Q: The target is primosomal replication protein N from Spiribacter: MSNRVELTGWLVDAAELRHSPAGVPIARGLIEHESQQTEAGALRPTRFRVGVSAAGTPLAERLTDLPVGASIRVSGYMRRSRQRTPETDPIIISVSRFERLQTTE

The starting binder, a nanobody numbered sequentially along its chain, is: DVQLVESGGGLVQAGGSLRLSCAASGFTFSSSRAYWGRQAPGKGREWVSGINTDGDVRAYASSVKGRFTISRDNAKNTLYLQMNNLKPEDTALYYCARFNLTTNRTEYWGQGTQVTVSS

This is the structural model for those sequences.
Amino acid sequence: MSNRVELTGWLVDAAELRHSPAGVPIARGLIEHESQQTEAGALRPTRFRVGVSAAGTPLAERLTDLPVGASIRVSGYMRRSRQRTPETDPIIISVSRFERLQTTE
Amino acid sequence: DVQLVESGGGLVQAGGSLRLSCAASGFTFSSSRAYWGRQAPGKGREWVSGINTDGDVRAYASSVKGRFTISRDNAKNTLYLQMNNLKPEDTALYYCARFNLTTNRTEYWGQGTQVTVSS
């Protein structure tokens, strides 16, 4: 069974670092995605925000070090953010890797 | 052909306000994410604030959050930065830029407008 996602976006809030009870660093951030998609021959503007979560060293620290406004490509899988109310918790991206997109002059 | 022209800078006392404008031409402004940056003398560039294509998502550097407000008017091809409660640390050359969503690249920064905040 596959659950793989790749998404480009920009960091709209500073990512925040915390640690699990076992001492694992976990960074959480929010990215906004905008693109033009083609569906049935028509253009569909697509915009949304999605939470991203990165656990472990150095991935969590790298995400936390991103400045607000950074453009990134994230890769990982989709999951619910917490199990407080599993049916209503938001879907987020659990990040396995990311790269900062280059700005060119 | 593509132009970004900043205006509205000047000398202001600490605690004061300024409104910056960025007039865009030569591209479809409403299809671009836009942002303000600044550069103080002897410092690197700092990202200040960004806004998505429709203006419903706005983000701010921590140093300006709560004091600055970004907005855009797509009918006028203009980006704005309302700066309140200015501090001497806000003294910089302010510039606007666009992010091209097709290429995933920042594709211009304007020539800038100087903001000087006296203590």

A: All structures and outcomes here are computed predictions about the interface, not measurements.

Q: Binder F99, in CDR3, rests against target S71. Should I prioritize F99→W?

A: No particular reason; predicted binding is about the same, so the starting design remains the template. The larger ring keeps S71 and reaches target L101, but binder K65 loses its salt bridge to target D13, possibly offsetting the gain.

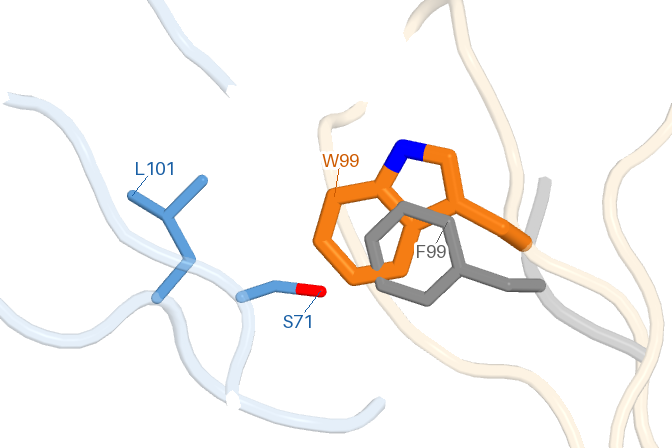
F99→W beside target S71 and L101, with the old side chain gray, the new one orange and target residues blue. These views use one predicted model apiece and draw its polar contacts as dashes; the text goes by what most predictions agree on, which may be fewer bonds.

Q: The binder's own L101, in CDR3, lies against target E34. What's the effect of L101→K?

A: Strongly negative for predicted binding. No reliable pose emerges. Lysine could in principle pair with glutamate, but leucine's nonpolar packing may matter more here.

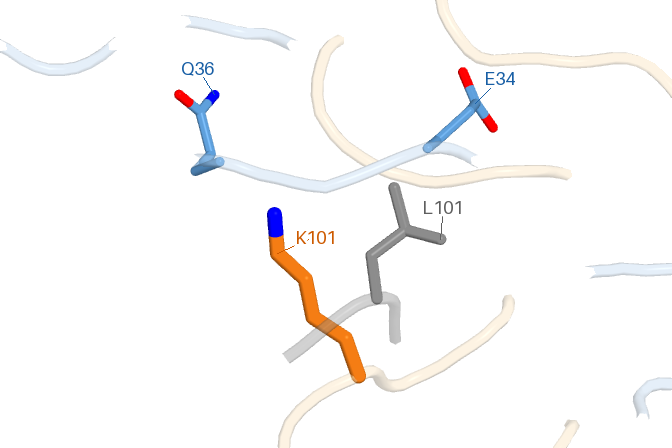
L101→K overlaid on the template's pose, near target E34 and Q36.

Q: Binder R58, in CDR2, has no stable target contact. Does R58→T make the binder stick better?

A: No, modelled binding stays roughly where it was, and the mutation is set aside. Threonine doesn't engage the target either.

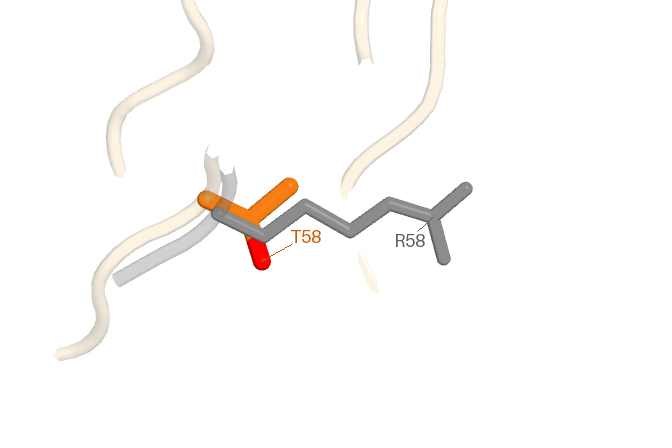
R58→T, with no target residue close enough to show.

Q: Binder S32, in CDR1, also lacks a lasting contact. How does S32→Y look?

A: Poor; predicted binding deteriorates. Tyrosine finds no partner, while binder R33 loses its hydrogen bond to target S71 and binder N52 stops packing against target E32. The bulk may shift neighboring loops, outweighing relief of the charge repulsion between binder D56 and target E32.

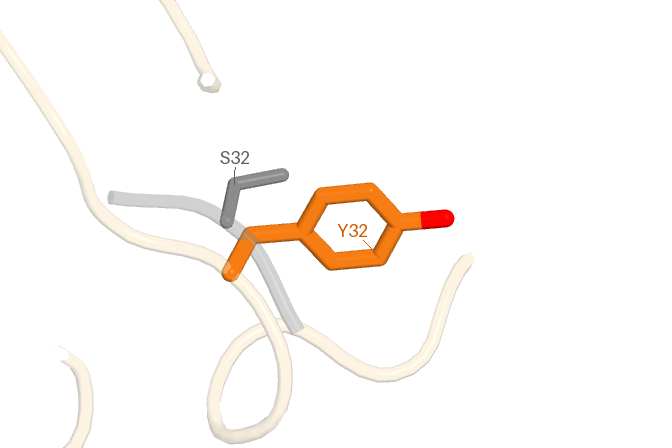
S32→Y, with no target residue in range.

Q: Binder G50, in CDR2, just grazes target W10. Is G50→W worth prioritizing?

A: No, expected binding falls sharply. The candidate has no dependable placement, probably because an indole ring cannot fit where glycine leaves room for the target's tryptophan.

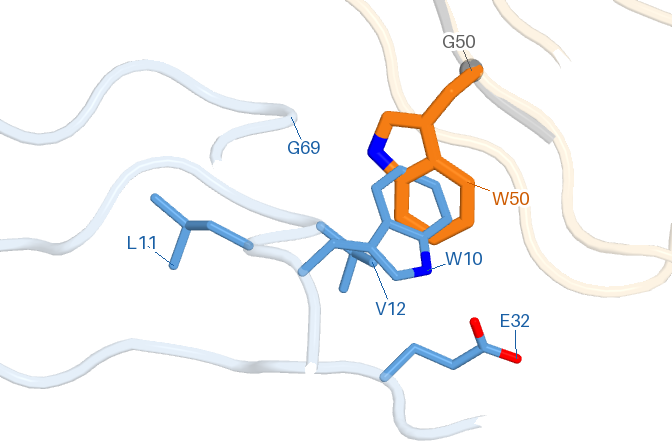
G50→W overlaid on the template's pose, among target W10, L11, V12, E32 and G69.

Q: In CDR3, binder F99 touches target S71, and binder T106 touches target T103. What's the effect of F99→L/T106→S?

A: Very negative, by prediction, with no trustworthy pose. Both side chains shrink and may lose packing, though neither can be blamed alone.

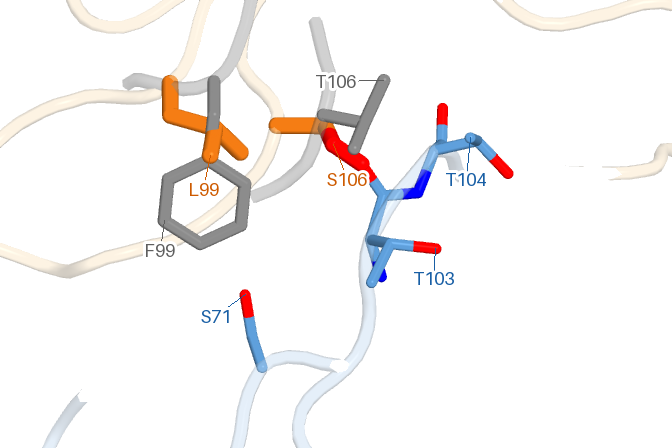
F99→L/T106→S with target S71, T103 and T104.

Q: Does R58→T/F99→W, changing the binder's noncontacting arginine and its ring against target S71, make it stick better?

A: Yes, predicted binding improves, and this becomes the template. Binder W99 spans target S71 and L101, while binder T58 makes no stable contact. Binder R105 and T106 lose their packing against target T104 and T103, respectively. Each mutation alone is neutral, so the gain seems to need both; the contacts don't show why.

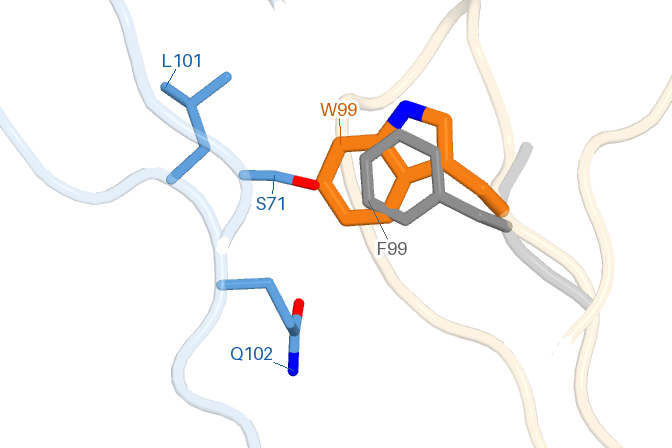
F99→W with target S71, L101 and Q102.

Q: Binder T106 now makes a backbone hydrogen bond with target Q102. How does T106→Y look?

A: Very poor; modelled binding drops steeply, and the complex is uncertain. Tyrosine may be too bulky to lie alongside the target's C-terminal tail.

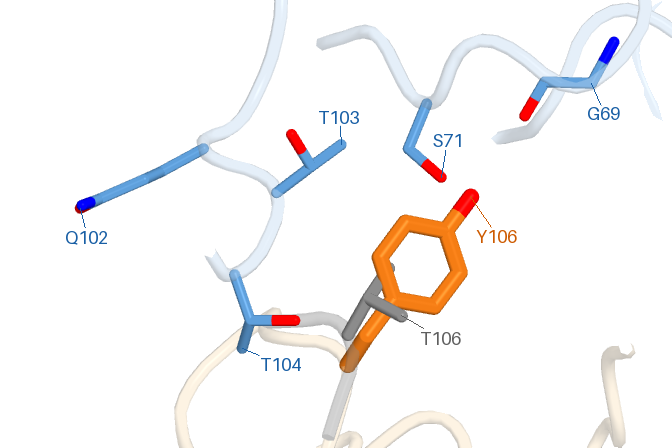
T106→Y with target G69, S71, Q102, T103 and T104.

Q: Binder R105, in CDR3, only brushes target Q102. Should I prioritize R105→F?

A: No, predicted binding is far weaker, with no convincing pose. Such a faint contact doesn't explain the loss, though the loop might need a polar or charged residue here.

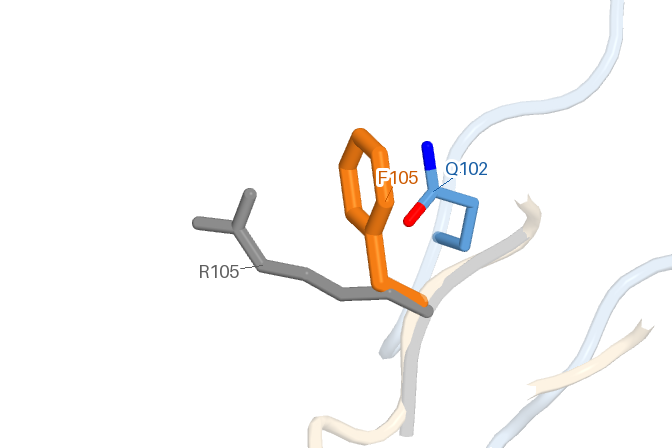
R105→F overlaid on the template's pose, near target Q102.

Q: Binder W99 sits against target S71 and L101, while binder L101 now skims target E34. What's the effect of W99→N/L101→K?

A: Strongly negative in the prediction, which cannot place the binder reliably. The lysine alone is very damaging in the starting design, so any cost of removing the ring can't be separated out.

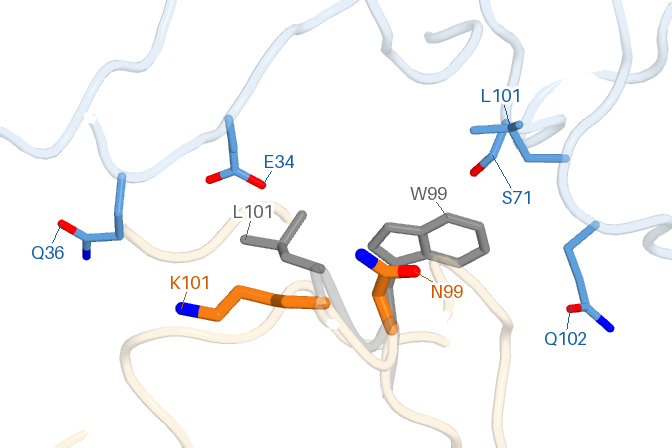
W99→N/L101→K overlaid on the template's pose, with target E34, Q36, S71, L101 and Q102.

Q: Binder G50 still lightly touches target W10. Does G50→F improve binding?

A: No, it makes expected binding much worse, and no credible pose remains. Like tryptophan, phenylalanine probably crowds target W10.

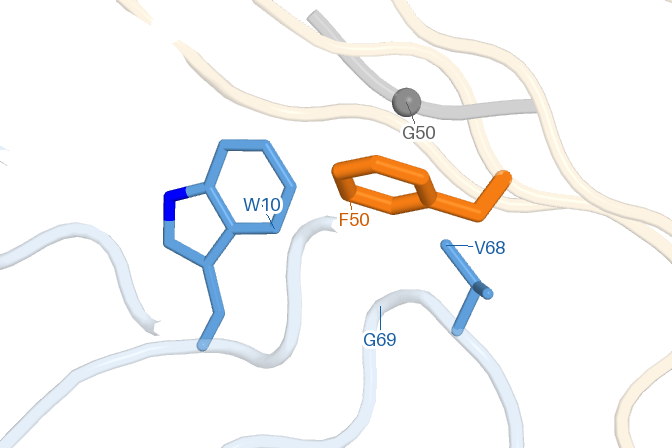
G50→F with target W10, V68 and G69.

Q: Binder T53, in CDR2, packs against target E34 and hydrogen-bonds to it through both backbone and side chain. How does T53→H look?

A: Very poor; predicted binding drops sharply, and the binder's placement is in doubt. Histidine's ring probably cannot reproduce threonine's compact hydrogen-bonding geometry.

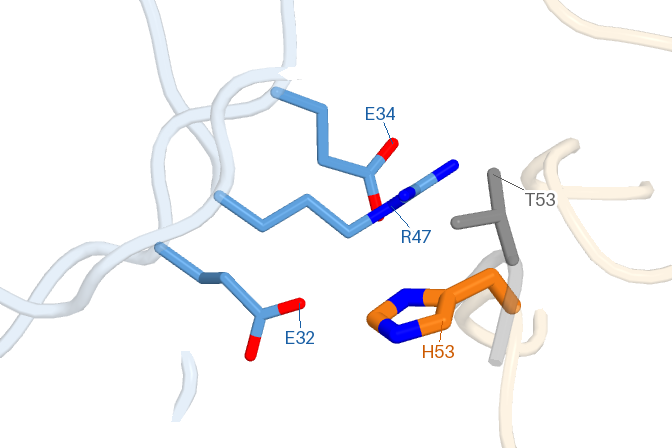
T53→H with target E32, E34 and R47.

Q: Binder A34, in CDR1, makes no consistent target contact. Should I prioritize A34→M?

A: Yes, predicted binding rises, and the mutation joins the template. Methionine doesn't engage the target either, so contacts offer no explanation. It might fill space within the nanobody and steady neighboring binder R33.

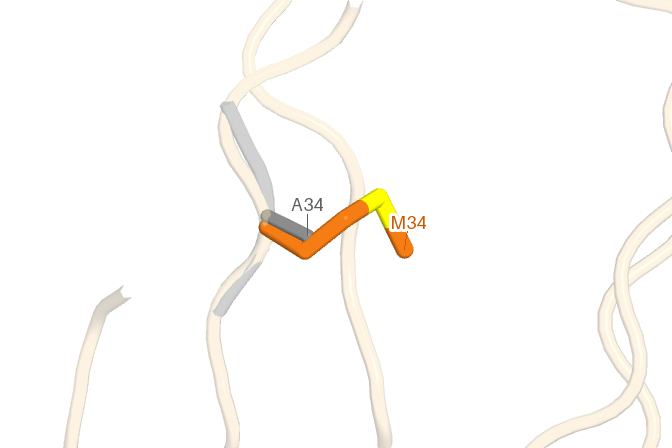
A34→M, with no target residue near enough to draw.

Q: Binder R33, in CDR1, lies against target W10 and hydrogen-bonds to target S71; binder T102, in CDR3, has no regular partner on the target. What's the effect of R33→Y/T102→S?

A: Heavily negative for computed binding, and the pose is unresolved. Losing arginine's combination of long packing surface and polar tip is a plausible cause, but neither mutation is tested alone.

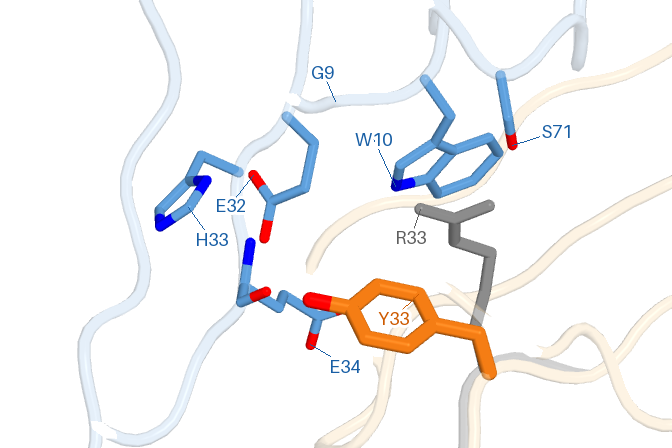
R33→Y overlaid on the template's pose, with target W10, E32, E34 and S71.

Q: Binder E107, in CDR3, has no persistent target contact. Does E107→D make the binder stick better?

A: Yes, it improves predicted binding, so this candidate is the new template. Aspartate keeps the charge on a shorter side chain and gains no contact. The interface doesn't explain the benefit, which may come from loop shape.

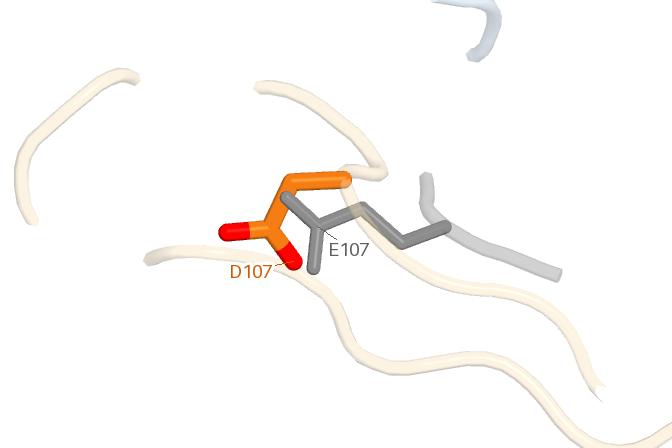
E107→D, with no target residue within drawing distance.

Q: Binder N104, in CDR3, leans on target L101. How does N104→E look?

A: Unremarkable; modelled binding stays about level, and the template keeps asparagine. Glutamate retains that contact, packs against and hydrogen-bonds to target T8, and forms a salt bridge with target R73. The cost of stripping water from the charges may cancel those gains.

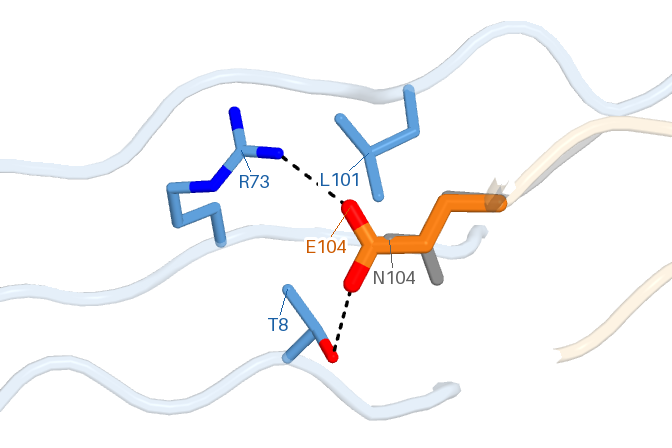
N104→E with target T8, R73 and L101.

Q: Should I prioritize G50→V, at the binder glycine that grazes target W10?

A: No, predicted binding falls a long way. Binder V50 and V57 now pack against target W10, and binder R33 gains a salt bridge to target E34. However, binder N52 loses its packing with target E32, and binder T53 loses its hydrogen bonds to target E34. Even valine seems large enough to push CDR2 out of position.

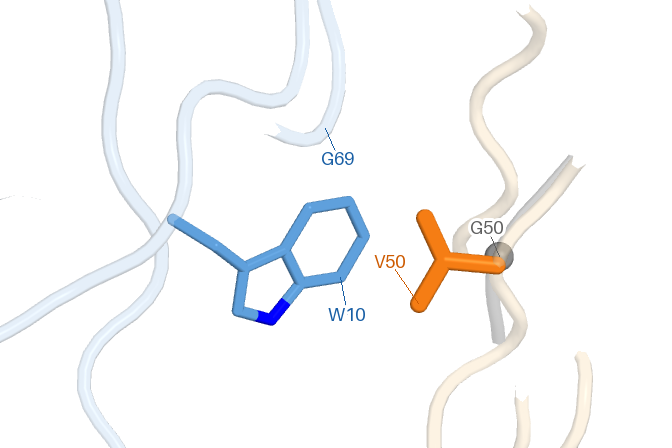
G50→V with target W10 and G69.

Q: Which candidate is best overall?

A: The one carrying A34→M/R58→T/F99→W/E107→D, which has a confidently modelled interface and is predicted to bind far better than the start: DVQLVESGGGLVQAGGSLRLSCAASGFTFSSSRMYWGRQAPGKGREWVSGINTDGDVTAYASSVKGRFTISRDNAKNTLYLQMNNLKPEDTALYYCARWNLTTNRTDYWGQGTQVTVSS

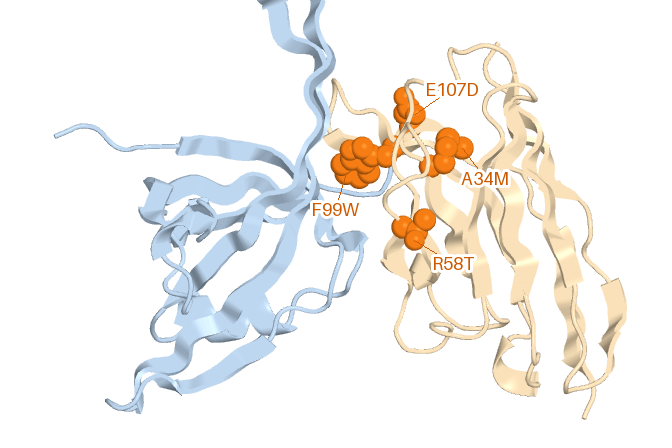
The final complex, with the target pale blue, the binder pale orange and mutated side chains as orange spheres.

Q: What does this target want from a binder?

A: The predictions favor binder R33, W47 and A59 packed around target W10, with glycine at binder position 50 apparently leaving it room. In CDR2, they favor compact polar N52 and T53 facing target E32 and E34, acidic D54 and D56 facing target R47, and nonpolar V57 against target V12, E32 and R49. In CDR3, they favor a broad tryptophan ring at 99, lying across target S71, L101, Q102 and T103, and leucine at 101 against target E34. Binder W99 shows a predicted benefit only in combination with T58, while M34 and D107 appear to help without direct contact.

The predictions argue against added bulk at binder positions 32, 50, 53 and 106, lysine at 101 and phenylalanine at 105. Extra contacts alone don't guarantee better predicted binding, especially when existing hydrogen bonds are lost.